# Reading a nanobody interface on SecB, mutation by mutation

A single arginine stands out at this site on the Bacteroidota preprotein translocase subunit SecB. It projects from a helix, near a largely hydrophobic loop and a short strand.

Target sequence: MNKDVAFKFESYQFDKVSINFQNLSSENLNINFKPSGIFKKDESEFALSIIFTADTEENEQFIEVHSVAVFKFKNASSLDDIPSFFYRNAIAIFFPYLRAFVSLVSNQANHPAFLLPTLNLSDLEVPLKENTTIV

Starting nanobody (VHH): QVQLVESGGGLVQAGGSLRLSCAASGFTTSDRLTWWYRQAPGKEREWVAAIYQLTGETWYADSVKGRFTISRDNAKNTVYLQMNSLKPEDTAVYYCNVLAPIAQYKLRRYWGQGTQVTVSA

In silico complex, binder last:
């Protein structure tokens, strides 16, 4: 247990899903994750937003998903109170839910199954921190 | 190096059965989907079935549901397609494929060479 900061994964939601199934069988896919954050100091609440995309080499869209994951802190009231490991850990905690959602939605459309592979997303820590604002 | 080799195709009468195999090499994980596709002469390649090798969860195209069964043997790194109640319209070259990372944030699809299935009336 980290006694300096305690936080928990509270909830999540998906706000946009777009899939062009004609691009599912493409020979190559470029995937991208664009993270951002909003810390609400009065609620000690961090909202992690992730935009996930998968596109063909010709930049035609296959998948775009907009998601929000909410984390609650016990003892945080400013950005300086948020430890650097939170940014990395929040993404790692949420990614399985994003992965499961993409699989579920694509597979329910009665097209070929698609599964986003397990990925190491530790390189998103810095972009998330840099794109986090306080309100 | 990633390689996929299909086998088990052949000539069979309508109503008959065949079992196809897709043997894979060059993979270090079962955390992947394996798909079967087929292509008849002059037609576009069409999806048939898929399996998530880690859990064994399966998916089928409507045209083959109830007739085809996909399965895997992770010890042999092999995926099978059991094809029952075959029809002349099942005649095609059958391919397996996987989608695998080749770089951070880039995925590539790898195909086998295919195996011919011919269903006579």
């Amino acid at each position: 247990m980290n006694k300096d900061v305690a936080f928990k994964f509270e909830s999540y939601q998906f706000d946009k899903v777009s899939i062009n199934f004609q691009n599912l069988s493409s020979e190559n896919l470029n995937i991208n994750f664009k993270p951002s954050g909003i810390f609400k100091k009065d609620e000690s609440e961090f909202a992690l937003s992730i935009i996930f995309t998968a596109d063909t080499e010709e930049n035609e869209q296959f998948i775009e998903v907009h998601s929000v994951a909410v984390f609650k802190f016990k003892n945080a009231s400013s950005l300086d109170d948020i430890p650097s490991f939170f940014y990395r850990n929040a993404i790692a905690i949420f990614f399985p839910y994003l992965r499961a959602f993409v699989s579920l939605v694509s597979n329910q459309a009665n097209h070929p199954a698609f599964l986003l592979p397990t990925l190491n997303l530790s390189d998103l820590e810095v972009p998330l921190k840099e794109n986090t604002t306080i309100v | 190096q990633v390689q996929l080799v299909e086998s088990g195709g052949g000539l069979v009468q309508a109503g008959g059965s065949l079992r196809l195999s897709c043997a894979a090499s060059g993979f270090t994980t079962s955390d992947r989907l394996t798909w079967w596709y087929r292509q008849a002469p002059g037609k576009e390649r069409e999806w048939v079935a898929a399996i998530y090798q880690l859990t064994g969860e399966t998916w089928y195209a409507d045209s083959v549901k109830g007739r085809f069964t996909i399965s895997r043997d992770n010890a042999k790194n092999t995926v099978y397609l059991q094809m029952n109640s075959l029809k002349p319209e099942d005649t095609a070259v059958y391919y397996c494929n996987v989608l695998a990372p080749i770089a951070q944030y880039k995925l590539r699809r790898y195909w086998g060479q295919g195996t011919q299935v011919t269903v006579s009336a």

Every structure and binding verdict here comes from a computed prediction of the interface, with nothing measured. Residues are numbered sequentially along each chain, without an antibody numbering scheme. Each design is built from, and compared with, the best design so far.

## 1. K106S

K106S leaves the score about level. The binder's CDR3 lysine forms a salt bridge with target E57, while serine hydrogen-bonds to target N30 instead. Binder Q104 also gains a bond to target D123. The salt bridge seems replaceable, but the mutation is not kept.

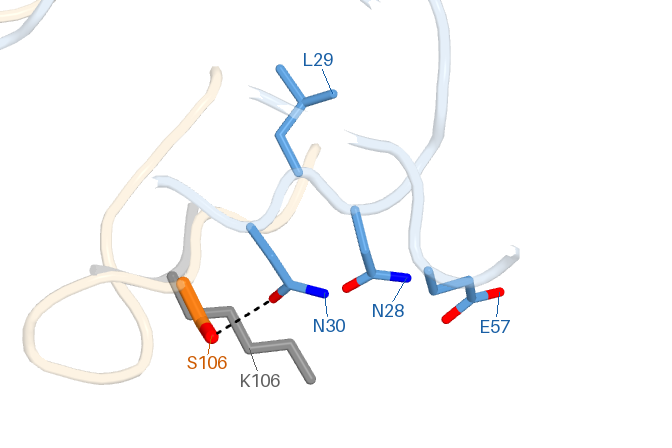
K106S near target N28, L29, N30 and E57, with the old side chain gray, the new one orange and target residues blue. Throughout, dashed lines are the polar contacts of just the one model drawn; the discussion ignores those that don't recur across predictions.

## 2. D31F

With D31F, the model rates the design less likely to bind. The CDR1 aspartate pairs with target R99 and hydrogen-bonds to target T118. Phenylalanine can do neither and finds no stable contact, which suggests this spot suits a polar side chain.

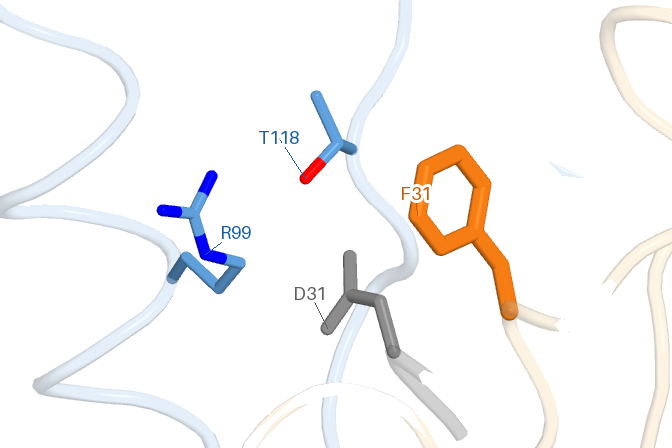
D31F beside target R99 and T118.

## 3. Y52S+L99G

Y52S+L99G is far inferior by the score. Binder Y52 in CDR2 rests on target L115, and binder L99 in CDR3 rests on target F114. With both shortened, the model cannot place the nanobody confidently. Lost hydrophobic packing is a plausible cause, though this pair cannot tell us which mutation matters.

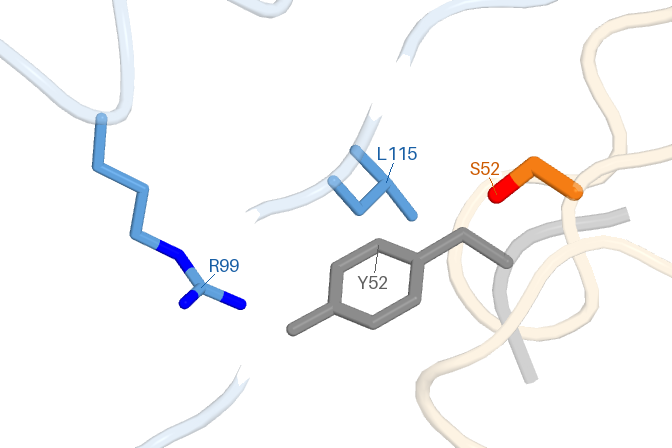
Y52S with target R99 and L115.

## 4. L107Y

L107Y makes binding much less likely, by the model. This CDR3 leucine pairs its backbone with target L29 and lies against target P117. The tyrosine version has no reliable pose, so poor accommodation of the larger ring is only a guess.

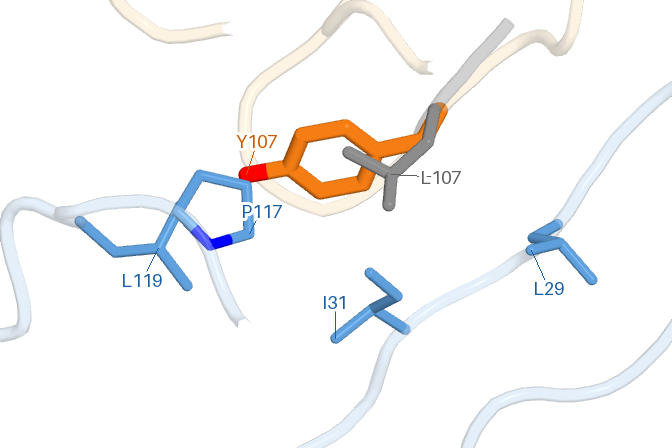
L107Y among target L29, I31, P117 and L119.

## 5. A50M+R109F

By the score, A50M+R109F is greatly inferior. In CDR2, methionine packs against target A113, which alanine only grazes. In CDR3, phenylalanine keeps the backbone pairing with target E27 and meets target L24, L29 and F114, but gives up arginine's hydrogen bonds to the backbone of target L24 and S26. The added hydrophobic contact does not rescue the pair, and either mutation could be responsible.

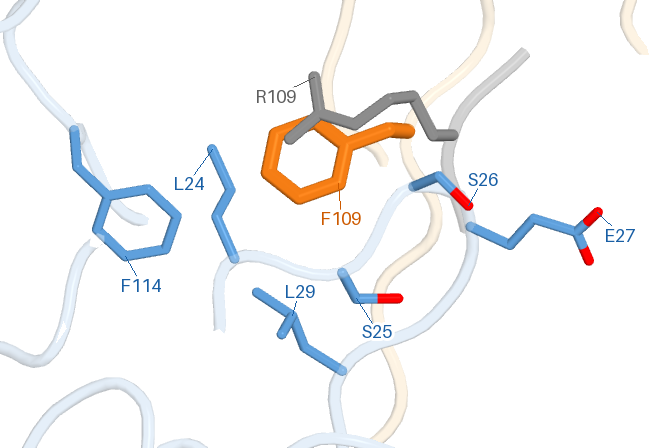
R109F with target L24 through E27, L29 and F114.

## 6. I102F+K106P

The model finds I102F+K106P far less likely to bind. Both positions are in CDR3, where I102 just brushes target N28 and K106 pairs with target E57. No dependable pose emerges. Since serine is tolerated at 106, the lost charge is an unlikely explanation. Proline may distort the loop, or phenylalanine may crowd it.

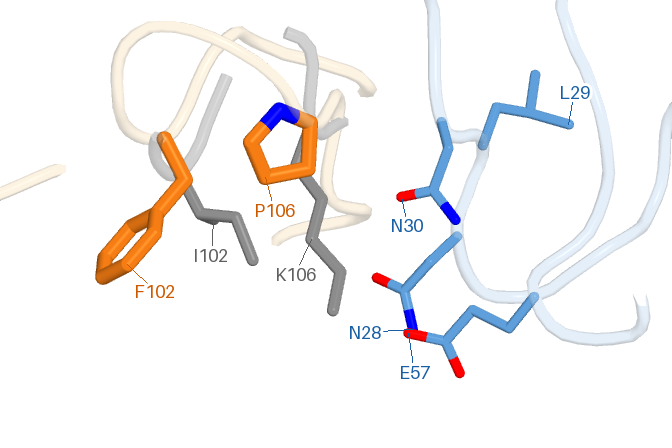
K106P and I102F near target N28, L29, N30 and E57.

## 7. L99G

L99G alone is far inferior by the score. Glycine removes the binder side chain that covers target F114, and again the pose is uncertain. This mutation is enough to account for design 3, probably through lost packing or a looser CDR3 base.

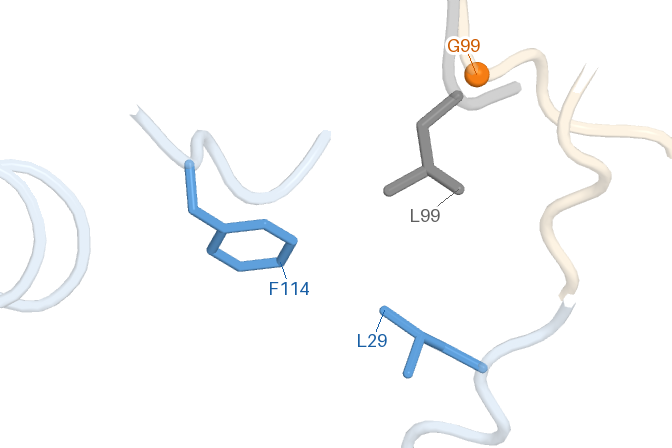
L99G laid onto the earlier design's pose, with target L29 and F114.

## 8. Q104E

Q104E gives a design that is less likely to bind, by the model. The CDR3 glutamine hydrogen-bonds to the backbone of target N120. Glutamate loses that bond and puts a negative charge near target D123. Repulsion is the likely cost, even though binder Y105 picks up a backbone contact with N120.

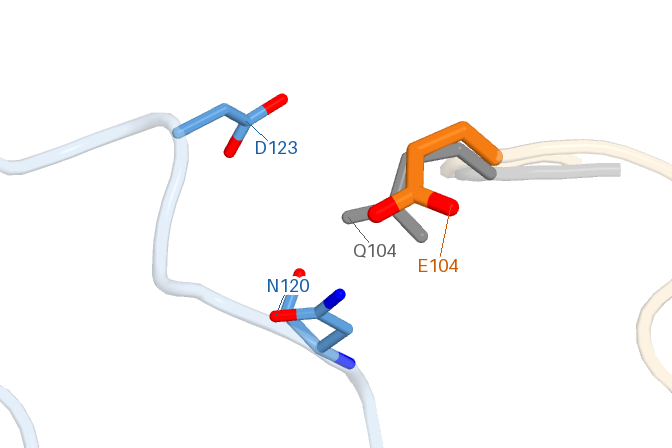
Q104E beside target N120 and D123.

## 9. Y52R+Y105F

Y52R+Y105F is superior by the score and becomes the best design so far. In CDR2, arginine still packs against target L115, despite sitting near the like-charged target R99. In CDR3, phenylalanine loses tyrosine's hydrogen bond to target D123 but keeps the backbone pairing with target I31, nestling among target I31, F33, L119 and L121.

Binder W35 also gains packing with target L24 and P112. A plain aromatic ring may suit the hydrophobic patch, but neither mutation is tested alone, so the credit belongs to the pair. Both carry forward.

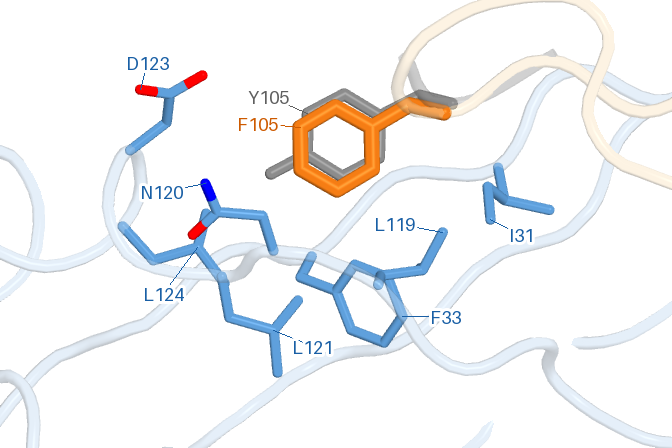
Y105F with target I31, F33, L119, N120, L121, D123 and L124.

## 10. F105K

F105K makes no real difference to the score. Lysine retains the backbone pairing and packing with target I31, trading the other hydrophobic contacts for a salt bridge to target D123. The exchange appears even, and F105 stays.

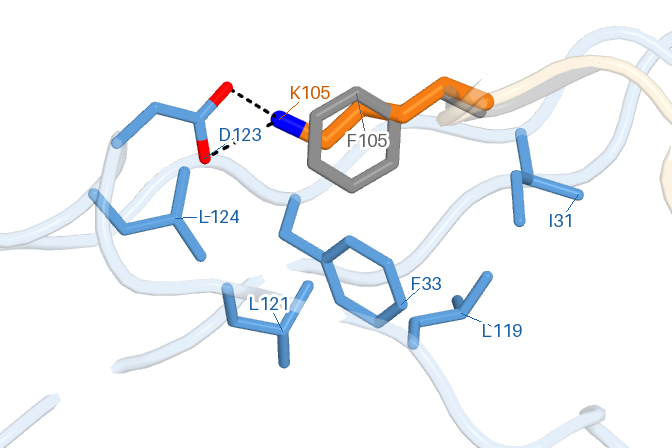
F105K with target I31, F33, L119, L121, D123 and L124.

## 11. F105H

By the model, F105H is about as likely to bind as the best design so far, and it is not adopted. Histidine replaces the ring packing with hydrogen bonds to target D123 and the backbone of target I31. Every residue tried here preserves the backbone pairing with I31, which may explain the position's tolerance.

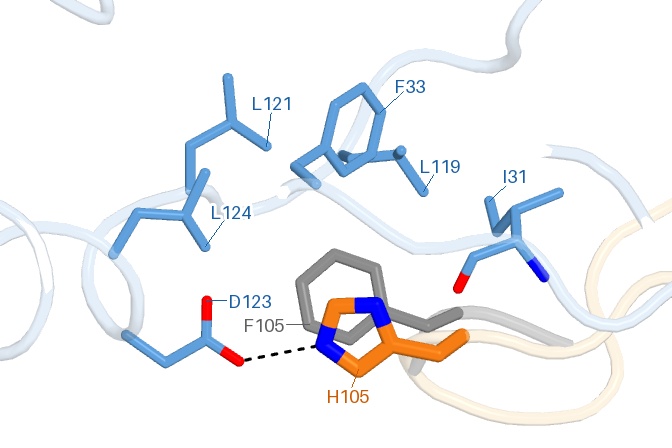
F105H among target I31, F33, L119, L121, D123 and L124.

## 12. R109T

R109T comes out far inferior by the score. The binder's arginine reaches the backbone of target L24 and S26 while lying along target S25 and E27. Threonine yields no trustworthy pose, and is presumably too short to supply the same hydrogen bonds.

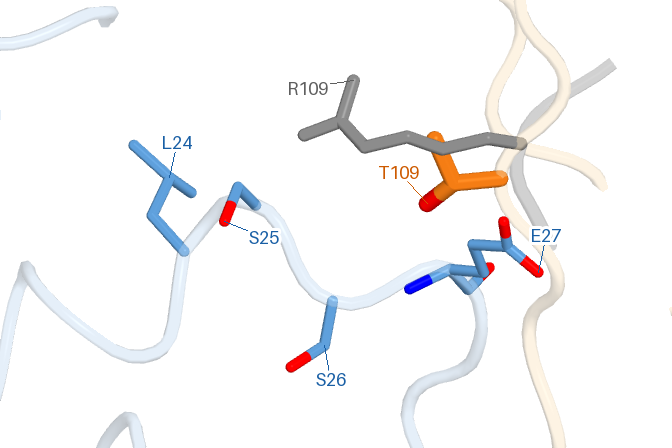
R109T beside target L24, S25, S26 and E27.

## 13. L33G

L33G makes the design more likely to bind, by the model, and is carried forward in the new best design so far. The CDR1 leucine packs against target P112 and L115, whereas glycine only skims L115.

The pose shifts: binder D31 gains backbone hydrogen bonds with target T118, and binder W35 bonds to the backbone of target A113. W35 loses its packing with target L24 and P112, and binder Y37 loses a bond to target S25. Removing the side chain seems to let CDR1 settle against the target loop.

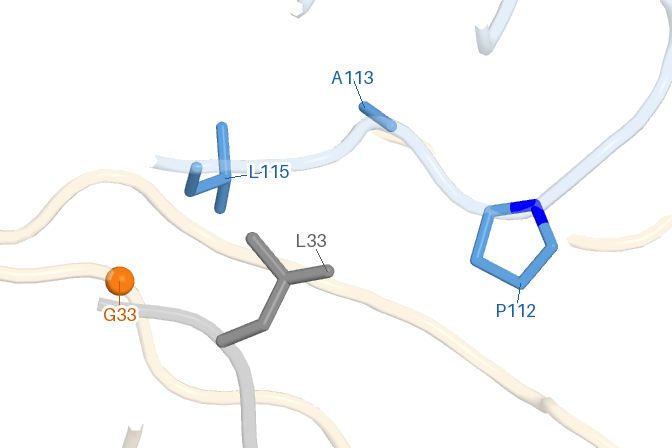
L33G near target P112, A113 and L115.

## 14. R52Q

The score is essentially unchanged by R52Q. Glutamine keeps the CDR2 arginine's hydrogen bond to the backbone of target L116 and removes the like charge near target R99. However, it stops packing against target L115, and binder D31 loses its salt bridge to R99. These effects may cancel, and R52 stays.

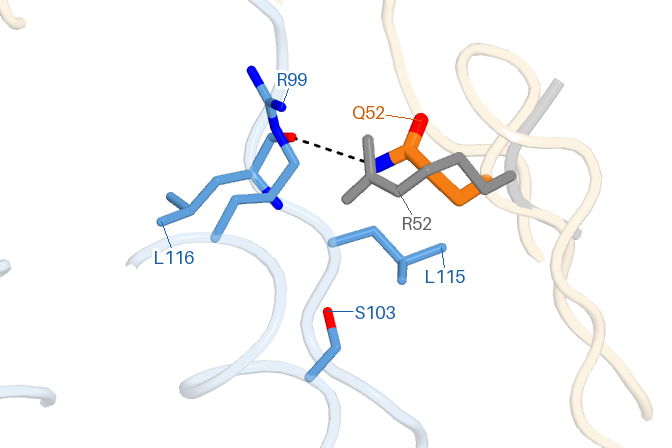
R52Q with target R99, S103, L115 and L116.

## 15. A50V+L107Y

A50V+L107Y is much less likely to bind, according to the model. Valine packs against target L115, which alanine hardly reaches. Tyrosine keeps leucine's contacts with target L29, I31 and P117, so the local contacts do not explain the drop.

Elsewhere, binder D31 loses its backbone pairing with target T118, W35 leaves target F114, and P101 leaves target P117. Design 4 makes tyrosine a suspect, but valine may contribute.

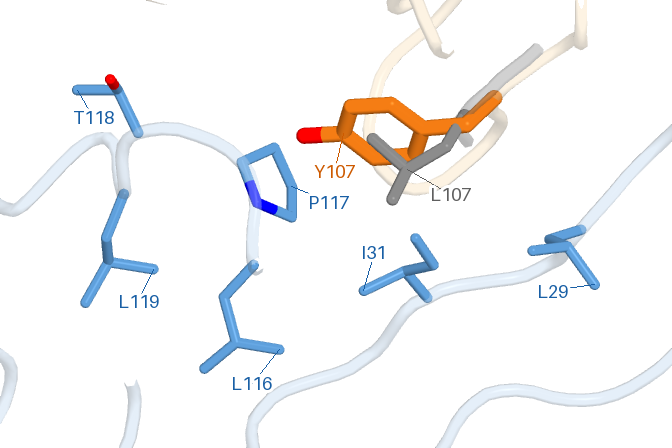
L107Y with target L29, I31 and L116 through L119.

## 16. R109G

R109G is inferior by the score. Glycine maintains the backbone pairing with target E27 but loses the hydrogen bonds to target L24 and S26, supporting the idea that arginine's side chain matters. The drop is milder than with threonine, whose branching may add a penalty, although the two start from different designs.

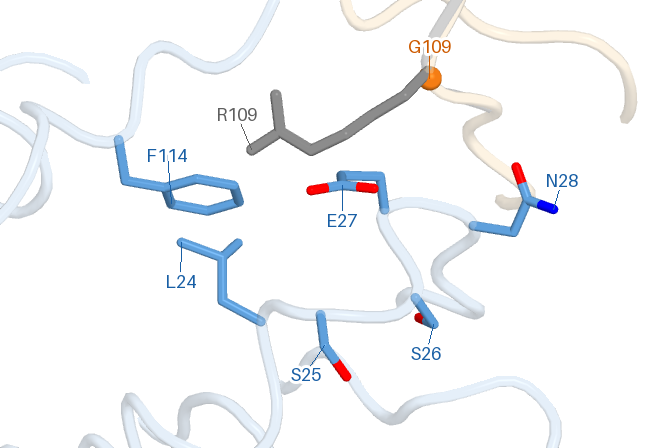
R109G with target L24 through N28 and F114.

## What this target wants

The best design overall is L33G+Y52R+Y105F. It is far superior to the start by the score, and its interface is predicted with confidence.

Final sequence: QVQLVESGGGLVQAGGSLRLSCAASGFTTSDRGTWWYRQAPGKEREWVAAIRQLTGETWYADSVKGRFTISRDNAKNTVYLQMNSLKPEDTAVYYCNVLAPIAQFKLRRYWGQGTQVTVSA

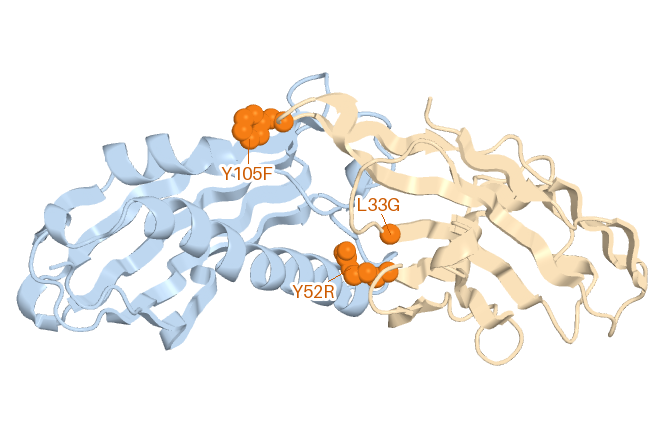
The final complex, with the target pale blue, the binder pale orange and the side chains that differ from the start as orange spheres.

The predictions favor a CDR3 whose backbone pairs with the target at binder positions 105, 107 and 109, meeting target I31, L29 and E27 respectively. Arginine is preferred at 109 and leucine at 107. Position 105 accepts phenylalanine, lysine or histidine, and 106 tolerates serine.

Along the target's hydrophobic loop, the modelled interface relies on binder L99 covering target F114, with packing from binder W35, W47, W59 and P101. It favors glycine at binder position 33, aspartate at 31 beside target R99 and T118, and arginine or glutamine at 52, bonding to the backbone of target L116.

The predictions argue against glutamate at binder position 104, phenylalanine at 31, glycine at 99, tyrosine at 107 and shortening R109. Larger residues at 50, R109F and I102F+K106P also fare poorly, though only in paired mutations, so their individual effects remain uncertain.